The difficulty with this site is that it asks for two kinds of chemistry at once. Arginines put positive charge on the surface, while small hydrophobic side chains and a proline sit close by and offer nothing to a polar group. A binder has to answer the charge without burying it badly, and cover the greasy patches without leaving gaps.

The target is an RNA 2',3'-cyclic phosphodiesterase from Nocardiaceae, and the binder is a nanobody. The structures here are models, and whether each mutation helps, hurts or does nothing for binding is likewise a computed verdict, not a measurement.

Target sequence: MVQSVELLLDDAAEAEVRRQWRLLAEAGVHSPASDHRPHVTLGVARQIWPRIEQALGALEFRPVPARLGGLLVFGARNPILVRSVVPSEALLDLHQRVFSVLAPCPGVPANVRPDAWTPHVTLARRVKPQQIGEAVHAVATDRDFPATFVGIRRWDGDRRRDWPVADRDEAR
Starting nanobody sequence: QVQLVESGGGLVQAGGSLRLSCAASGFTISGSFAAWYRQAPGKEREWVAAILGKDGDTKYADSVKGRFTISRDNAKNTVYLQMNSLKPEDTAVYYCYVLKKKDYWGQGTQVTVSA

Predicted structure:
Amino acid sequence: MVQSVELLLDDAAEAEVRRQWRLLAEAGVHSPASDHRPHVTLGVARQIWPRIEQALGALEFRPVPARLGGLLVFGARNPILVRSVVPSEALLDLHQRVFSVLAPCPGVPANVRPDAWTPHVTLARRVKPQQIGEAVHAVATDRDFPATFVGIRRWDGDRRRDWPVADRDEAR
Amino acid sequence: QVQLVESGGGLVQAGGSLRLSCAASGFTISGSFAAWYRQAPGKEREWVAAILGKDGDTKYADSVKGRFTISRDNAKNTVYLQMNSLKPEDTAVYYCYVLKKKDYWGQGTQVTVSA
């Protein structure tokens, strides 16, 4: 099971990604269900220990301006269609800071390391080979568009729950 | 201002030992997340060891387990990395990382292990 740290989009960018999810679903392509939330994965581990979660909550976060760009296909056996995110210096810095805290955790995959990370938003999974062209056509008419990353969430894949990455300062 | 200053690097023969120090100023390291990273020429920076929170729980990369020990001395406001049984593969610039309210990196200290 997967534990992750994920960036959340501003309302307008989220609505645009959800529109693209609907276009893909109407084309018969396996897109995320409506109860899922568009996001960019910053980091992944098999476990995120409580002290690491505390440290993640201590990271300073400011909204990050971004652009969502062209389409990418990940994988050959079980293709995943994604919307790329332009890797600005601010985004890459945030990702490196999150990775520096997560690195001790078990099961951190190579593709979330700073020099190996491709920032993206997932549009469809398990896209059949014969569907790739149709999937791209359904959502490739958009130009790149502005977004702002406005928050960071934790995703617990074992319990299928999320929560904001919170300051662990307990000075209540 | 806030600083992390590493020291203790140098040239050592395989099998030898070094102790790296990371002295913090401008904030107290008690309760912090602290870690050591290293970067060898032509390689990505990699995590080596971490000491977590007030309890001082420690974690190590597999490549250094049993040879390296991270510690934190709150009275001296310093994080240490004791490196024993050094191997040429440990040659790298070693960086101290500390996170409390903000995260900070030191400038790095060179460790060179000759065969």
């Amino acid at each position: 099971m997967v534990q992750s740290v994920e960036l959340l989009l501003d309302d307008a960018a989220e609505a645009e990604v959800r529109r693209q999810w609907r276009l893909l679903a109407e084309a018969g392509v396996h897109s995320p269900a409506s109860d899922h939330r568009p996001h960019v994965t910053l980091g992944v581990a098999r476990q995120i220990w409580p002290r690491i979660e505390q440290a993640l909550g201590a990271l300073e976060f400011r909204p990050v301006p971004a652009r969502l760009g062209g389409l990418l296909v990940f994988g050959a056996r079980n293709p995943i269609l994604v919307r790329s995110v332009v890797p600005s210096e601010a985004l890459l810095d945030l990702h490196q800071r999150v990775f520096s805290v997560l690195a001790p955790c078990p099961g951190v995959p190579a593709n979330v390391r700073p020099d190996a990370w491709t920032p993206h938003v997932t549009l469809a999974r398990r896209v059949k080979p014969q569907q790739i062209g149709e999937a791209v056509h359904a959502v490739a008419t958009d130009r790149d568009f502005p977004a702002t990353f406005v928050g960071i969430r934790r995703w617990d894949g074992d319990r299928r729950r999320d929560w904001p990455v919170a300051d662990r300062d307990e000075a209540r | 201002q806030v600083q992390l200053v590493e020291s203790g690097g140098g040239l050592v023969q395989a099998g030898g030992s070094l102790r790296l120090s990371c002295a913090a100023s401008g904030f107290t390291i008690s309760g912090s997340f602290a870690a050591w990273y290293r970067q060898a020429p032509g390689k990505e920076r990699e995590w080596v060891a971490a000491i977590l929170g007030k309890d001082g729980d420690t974690k190590y990369a597999d490549s250094v387990k049993g040879r390296f020990t991270i510690s934190r001395d709150n009275a001296k406001n310093t994080v240490y990395l004791q490196m024993n049984s050094l191997k040429p593969e440990d040659t790298a610039v070693y960086y101290c990382y500390v996170l409390k309210k903000k995260d900070y990196w030191g400038q790095g200290t060179q460790v060179t292990v000759s065969a």

Residues are numbered straight along each chain, so the nanobody numbers won't match the usual antibody schemes.

In the starting model, CDR1 contributes Phe33, which sits against target Ile52, Ala55, Val101 and Pro104. In CDR2, Ala50 touches target Pro104, Leu52 lies on target Arg51, Asp55 forms a salt bridge with that same arginine, and Lys59 rests on target Trp49. In CDR3, Tyr97 covers target Ser100 and Val101, Leu99 meets target Ala55, Ala58 and Leu59, and Asp103 pairs with target Arg97. The framework helps too: Tyr37 hydrogen-bonds to the backbone of target Ser100, and Trp47 packs against target Ala103 and Pro104. One framework contact looks awkward, with Glu44 close to target Asp115, acid facing acid. This is the first working design.

Start with A34M, in CDR1. Predicted affinity for the target: much worse. Ala34 has no steady contact with the target, so no lost interaction explains this. The variant has no reliable modelled pose either. Perhaps the longer methionine doesn't fit next to Phe33, but that is only an inference from size. The working design keeps Ala34.

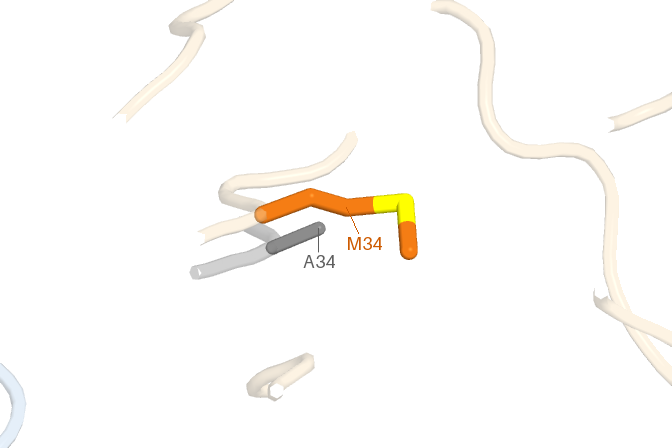
Close-up of A34M, with the old side chain in gray and the new one in orange; no target residue is near enough to be drawn. Only one of the repeated predictions is pictured each time, with dashes for its possible hydrogen bonds; some don't hold up in repeat predictions, and the text doesn't count them.

Next, F33M+Y97P+L99I, one mutation in CDR1 and two in CDR3. The variant's engagement with the target likely fades, and by a lot. All three positions carry hydrophobic contacts in the working design: Phe33 on the Ile52/Ala55/Val101/Pro104 patch, Tyr97 on Ser100 and Val101, Leu99 on Ala55, Ala58 and Leu59. The new contacts can't be read with any confidence. Two aromatic rings disappear together, which may cost surface coverage, but the blame can't be divided among the three. None is carried forward.

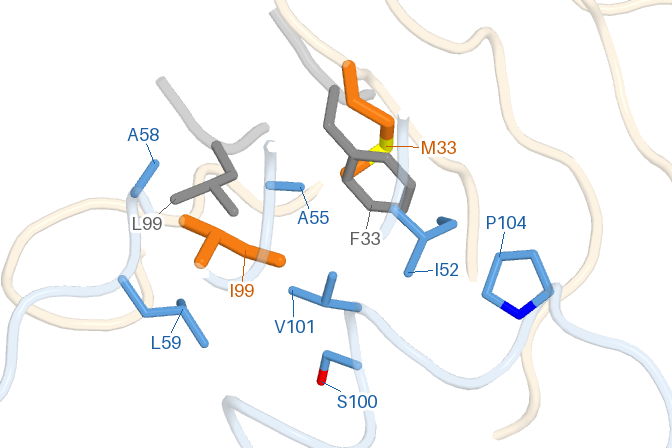
Close-up of F33M and L99I, laid onto the earlier design's pose, with target Ile52, Ala55, Ala58, Leu59, Ser100, Val101 and Pro104.

D55L in the binder's CDR2: predicted to weaken binding to the target. Asp55 both touches target Arg51 and forms a salt bridge with it. Leu55 still lies against the arginine, but has no charge to offer it. Since this is a single mutation and the packing survives, the missing salt bridge is the likely reason. Asp55 stays.

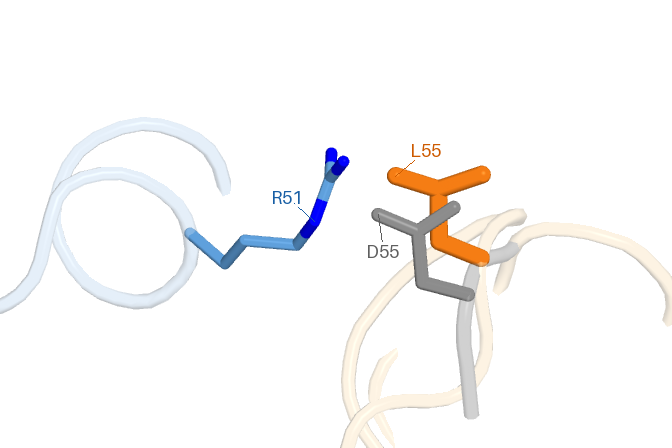
Close-up of D55L beside target Arg51.

F33Y+L52F+L99I touches all three CDRs, and it probably impairs binding severely. Phe33 and Leu99 cover the hydrophobic patches described above, and Leu52 lies on target Arg51. The model gives no trustworthy placement for Tyr33, Phe52 or Ile99. Tyr33 would bring a hydroxyl to a mostly greasy pocket and Phe52 would add bulk, so either could plausibly hurt, but the variant doesn't separate them. The working design is unchanged.

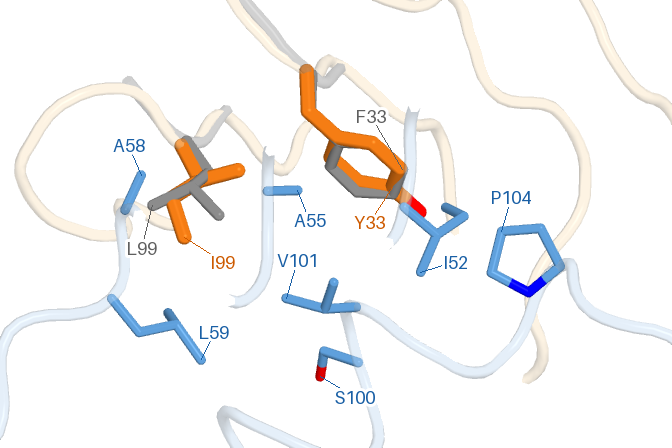
Close-up of F33Y and L99I, with target Ile52, Ala55, Ala58, Leu59, Ser100, Val101 and Pro104.

Y97Q is a lone mutation in CDR3. Owing to it, the complex is expected to weaken greatly. Tyr97 packs on target Ser100 and Val101, and the modelled position of Gln97 is too uncertain to interpret. Glutamine is polar and has no ring, so it is probably a poorer partner for Val101. In this version of the interface, at least, the tyrosine looks important, and it stays.

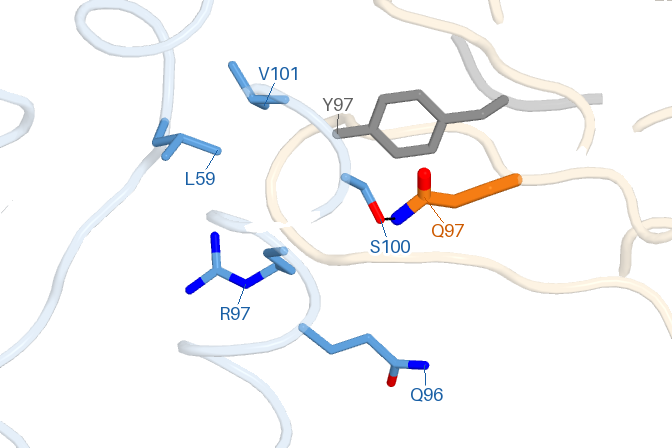
Close-up of Y97Q, with target Leu59, Gln96, Arg97, Ser100 and Val101.

K54G, in CDR2, takes away a long, positively charged side chain. In this variant, the binder's predicted hold on the target is stronger. Neither Lys54 nor Gly54 makes a steady contact, so the contact list doesn't account for the gain. One possibility is charge: the loop sits near target Arg51, and removing a lysine there should ease repulsion. Gly54 joins the working design.

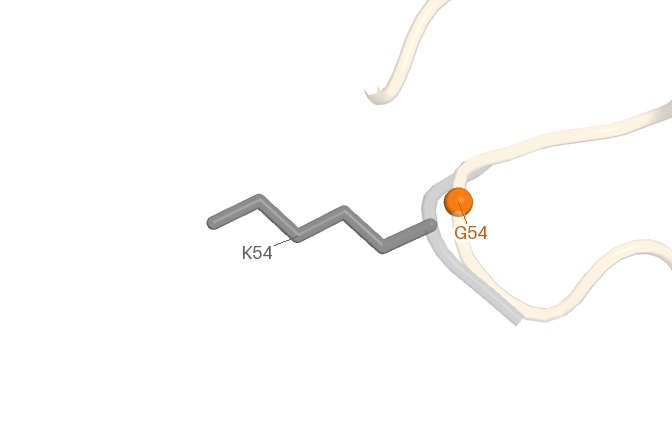
Close-up of K54G; no target residue is near enough to be drawn.

F33M+D57W+D103V builds on that. Predicted affinity: far worse. Phe33 still covers its hydrophobic patch in the working design, Asp57 in CDR2 touches nothing steadily, and Asp103 in CDR3 holds the salt bridge to target Arg97. Valine can't replace that charge pair, which may matter, but no dependable pose shows what the three new residues do. Keep D57W and D103V in mind as a pair, because here they come with F33M and can't be judged alone. The working design stays put.

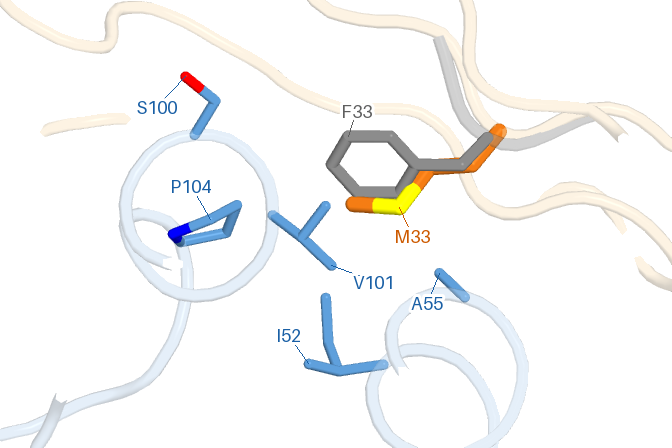
Close-up of F33M, laid onto the earlier design's pose, with target Ile52, Ala55, Ser100, Val101 and Pro104.

D57W+Y97T+D103V has the same pair, now with Phe33 intact and Tyr97 changed. The variant's engagement with the target likely intensifies. The binder settles into a shifted pose. Trp57 now packs on target Trp49, Arg51 and Ile52, where Asp57 made no steady contact. Val103 gives up the salt bridge but lies against target Gln96 and Arg97. Thr97 loses Tyr97's packing on Ser100 and Val101. Elsewhere, Tyr37 lets go of Ser100 and Phe33 leaves Ala55, while Glu44 gains a salt bridge with target Arg113 and Leu99 reaches Arg97. The large aromatic surface of Trp57 is a reasonable part of the explanation, though the shift involves all three mutations. Y97T doesn't contradict Y97Q, either: the surroundings differ, and Thr97 was never tried alone. All three are carried forward.

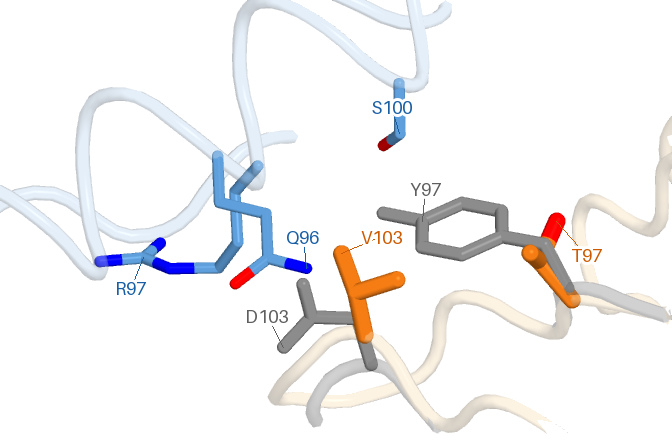
Close-up of D103V and Y97T, with the old binder laid onto the new pose and target Gln96, Arg97 and Ser100 shown.

F33L+D55E+K59V in the binder, one change in CDR1 and two in CDR2: predicted to strengthen binding to the target. Phe33 now touches target Ile52, Ser100, Val101 and Pro104, whereas Leu33 keeps only Val101. Glu55 preserves the salt bridge to Arg51. Val59 swaps Lys59's contact with target Trp49 for one with Pro104. Trading a charged lysine for a hydrophobic valine suits a proline, which may offset the smaller footprint at position 33, but no single change can claim the gain. The working design takes all three.

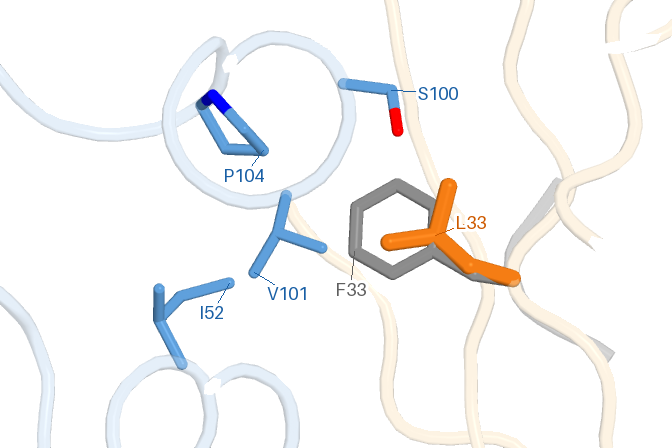
Close-up of F33L, with target Ile52, Ser100, Val101 and Pro104.

W57Y+K101W+V103Y puts three aromatics in CDR2 and CDR3, and it probably impairs binding badly. In the working design, Trp57 packs on target Arg51 and Ile52, Lys101 hydrogen-bonds to Arg97 through its own backbone, and Val103 lies against Gln96 and Arg97. None of the replacements has a pose worth reading. Two much larger side chains in the short stretch from 101 to 103 could crowd the loop against Arg97. W57Y might contribute as well, so the cause stays open, and the working design stands.

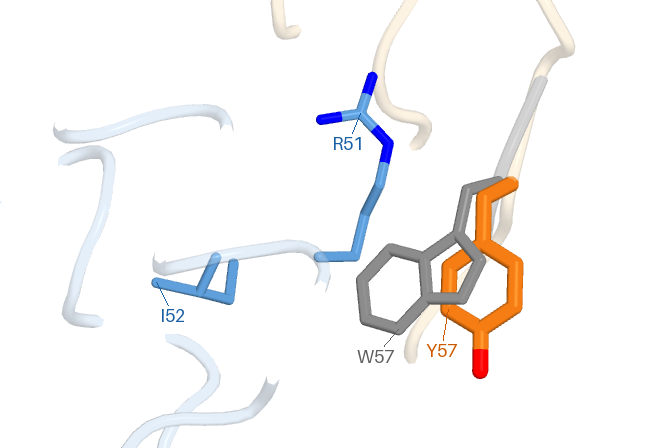
Close-up of W57Y, laid onto the earlier design's pose, with target Arg51 and Ile52.

L33D+G53E+V103S makes three positions more polar, one per CDR. Owing to these mutations, the complex is predicted to weaken markedly. Leu33 packs on target Val101, Gly53 only grazes Arg51, and Val103 covers Gln96 and Arg97. The new arrangement is not modelled reliably. Asp33 would set a charge against a valine, a poor match, though the other two changes could share the damage. Nothing carries over.

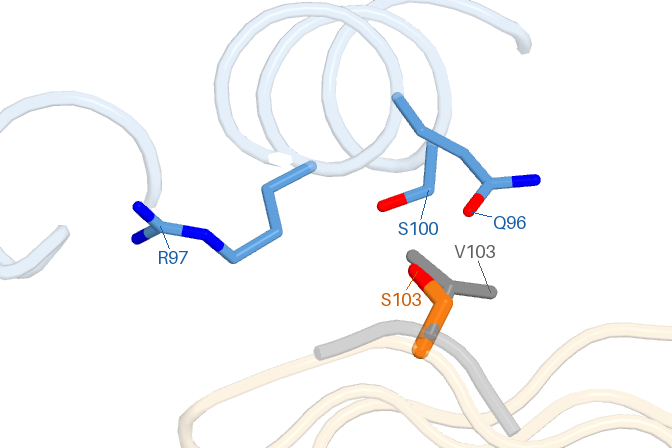
Close-up of V103S, laid onto the earlier design's pose, with target Gln96, Arg97 and Ser100.

L33E+G53K+L99F again puts charge in CDR1 and CDR2, plus a ring in CDR3. In this variant, the binder's predicted hold on the target is much weaker. Leu33 faces Val101, Gly53 brushes Arg51, and Leu99 packs on Arg97. The model can't settle where the replacements go. Lys53 would bring positive charge towards a positive arginine, which likely doesn't help, but Glu33 and Phe99 are equally open to suspicion. The working design holds.

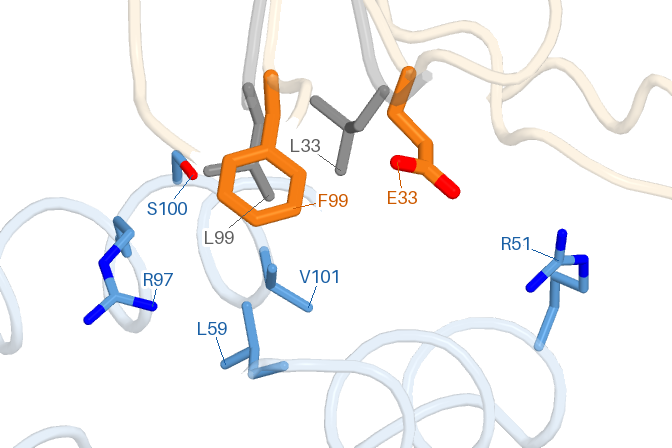
Close-up of L99F and L33E, laid onto the earlier design's pose, with target Arg51, Leu59, Arg97, Ser100 and Val101.

G53Y tests position 53 by itself. Predicted affinity: worse, though not drastically so. Tyr53 makes only a faint contact with target Gln54 and Ala55, in place of Gly53's faint contact with Arg51. Val59 picks up Trp49, but the salt bridge between Glu55 and Arg51 is gone. The bulk of the tyrosine probably disturbs its neighbor's charge pairing and gives little in return. Gly53 stays.

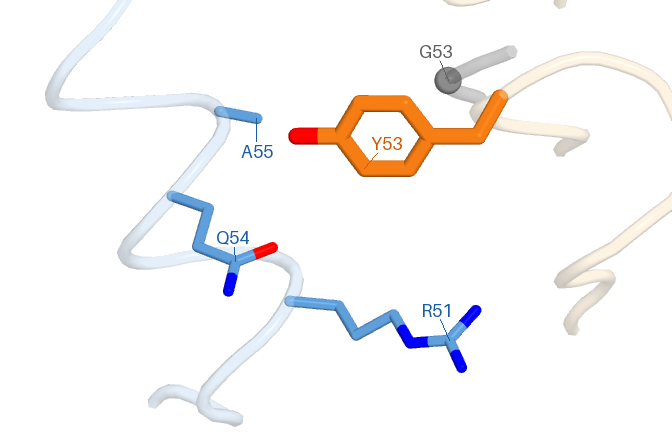
Close-up of G53Y, with target Arg51, Gln54 and Ala55.

L52S+V59Y+L99D changes two CDR2 positions and one in CDR3. The variant's engagement with the target likely fades sharply. Leu52 packs on Arg51, Val59 on Pro104 and Leu99 on Arg97. No firm pose emerges for the new side chains. Asp99 could in principle attract Arg97, yet any such benefit isn't enough here. Ser52 is small and polar, so lost hydrophobic cover is one plausible reason among several. The working design is kept.

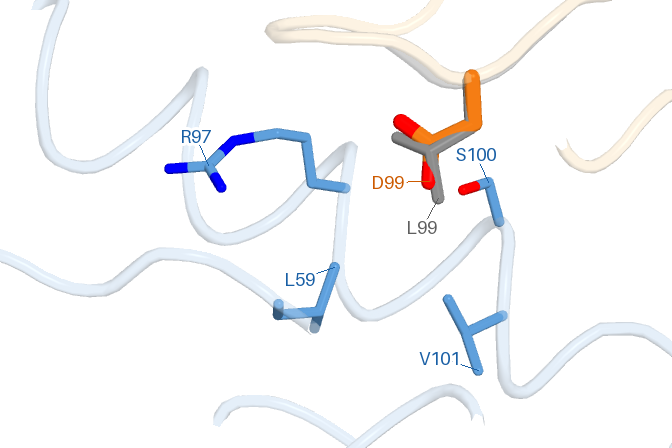
Close-up of L99D, laid onto the earlier design's pose, with target Leu59, Arg97, Ser100 and Val101.

L33G, alone in CDR1: predicted to weaken binding to the target by a large margin. Leu33's one listed contact is with Val101, and glycine has no side chain to make it. The modelled pose is unreliable, so the loss can't be traced in detail, but the missing hydrophobic group is the simplest inference. Leu33 remains.

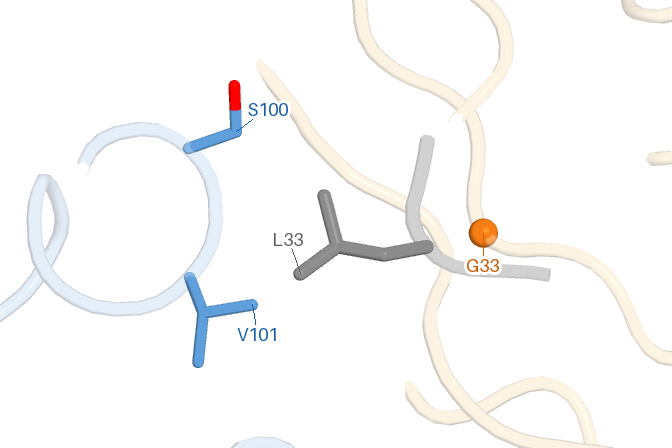
Close-up of L33G, with target Ser100 and Val101.

L52K+V59P+V103D probably impairs binding heavily. The three residues replaced pack on Arg51, on Pro104, and on Gln96 and Arg97, in that order. What their substitutes touch is unclear. Lys52 would put like charge beside Arg51, which is a likely problem. Asp103 returns to the residue of the starting design, but in a shifted pose and with two other changes, so its own effect is hidden. None is adopted.

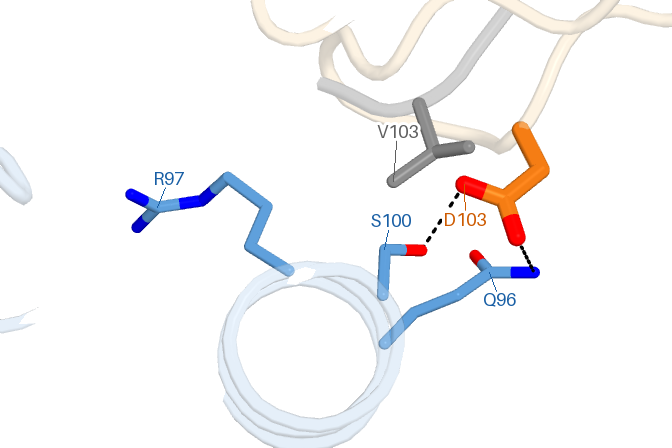
Close-up of V103D, with target Gln96, Arg97 and Ser100.

W57E+L99N+K101Q gives a readable model. Owing to these mutations, the complex is nonetheless predicted to weaken. Glu57 forms a salt bridge with target Arg51, but Glu55 loses its own. Asn99 stays on Arg97 and adds hydrogen bonds to the Arg97 backbone and to Ser100. Gln101 barely meets Arg97, while the backbone of Lys100 now hydrogen-bonds to it. Leu52 also reaches Ile52, and Val59 reaches Arg51. On paper that is plenty of contact, so the list doesn't explain the loss. Giving up Trp57's large hydrophobic surface is a candidate. The working design is unaltered.

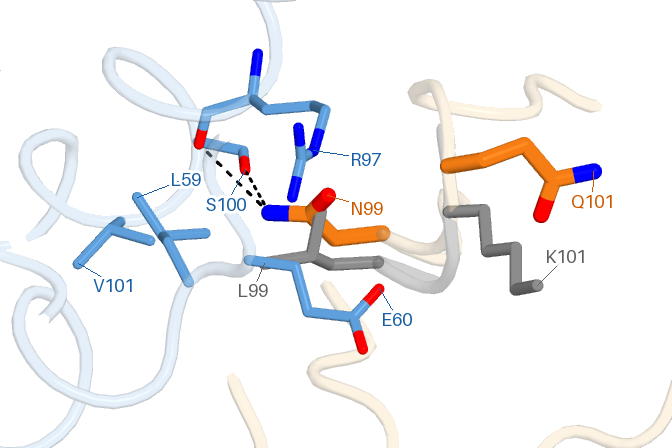
Close-up of L99N and K101Q, with target Leu59, Glu60, Arg97, Ser100 and Val101.

L52Q+E55P+V103Q changes two CDR2 residues and one in CDR3. In this variant, the binder's predicted hold on the target is far weaker. Leu52 packs on Arg51, Glu55 forms the salt bridge to it, and Val103 covers Gln96 and Arg97. The replacements have no dependable placement. Proline can't carry Glu55's charge, so losing that pair is a fair suspicion, but the two glutamines cloud the picture. The working design stays as it was.

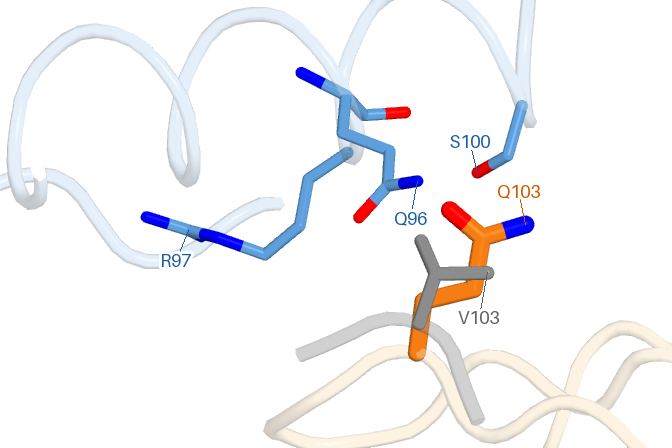
Close-up of V103Q, laid onto the earlier design's pose, with target Gln96, Arg97 and Ser100.

That leaves the design carrying F33L+K54G+D55E+D57W+K59V+Y97T+D103V as the best of the set, predicted to bind far better than the starting nanobody.

Final nanobody sequence: QVQLVESGGGLVQAGGSLRLSCAASGFTISGSLAAWYRQAPGKEREWVAAILGGEGWTVYADSVKGRFTISRDNAKNTVYLQMNSLKPEDTAVYYCTVLKKKVYWGQGTQVTVSA

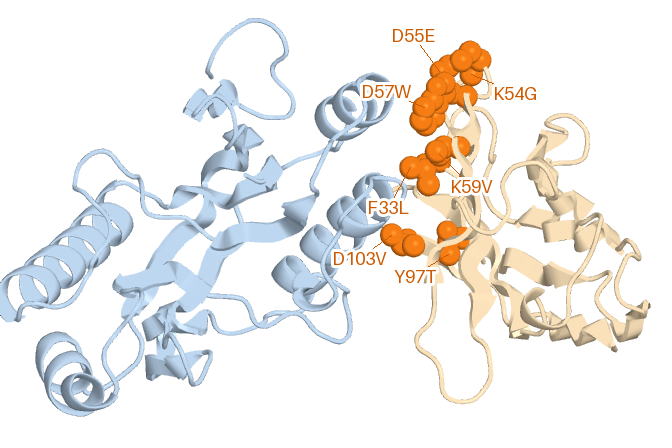
The whole final complex, with the target in pale blue, the binder in pale orange, and the side chains that differ from the start as orange spheres.

So what does this target want from a binder, going by the predictions? Around target Arg51, they favor an acid at position 55 with hydrophobic cover beside it. D55L alone costs binding, while Glu55 keeps the salt bridge in the best design. Leu52 and Trp57 supply the cover. Every replacement of Leu52 (Phe, Ser, Lys, Gln) sits in a losing group, and so do Tyr57 and Glu57, so keeping both residues is sensible, if not proven position by position.

Position 33 wants a hydrophobic side chain near Val101. Phe and Leu both appear in working designs, and Gly alone fails badly. Met, Tyr, Asp and Glu fail only in company, so they are doubtful rather than excluded. Val59 suits Pro104, though its benefit is never isolated.

Around Arg97, the best design uses Leu99, Val103 and the backbone of Lys101. Asp103 serves the starting pose through a salt bridge, so valine isn't the only possible answer, but Tyr, Ser, Asp and Gln all sit in losing groups once the pose has shifted. Position 97 depends on context: Gln in place of Tyr hurts the early design, while Thr is accepted alongside Trp57 and Val103. In the framework, Glu44 pairs with target Arg113 and Trp47 packs on Ala103 and Pro104. Neither is ever varied, so keep them by default.

As for what to avoid, the predictions speak against bulk at positions 34 and 53, where Met and Tyr each hurt alone, and they favor Gly over Lys at 54. Be wary, too, of adding positive charge near Arg51, or of counting polar contacts as if each were a gain. The variant with Glu57 and Asn99 has several and is still predicted to bind less well.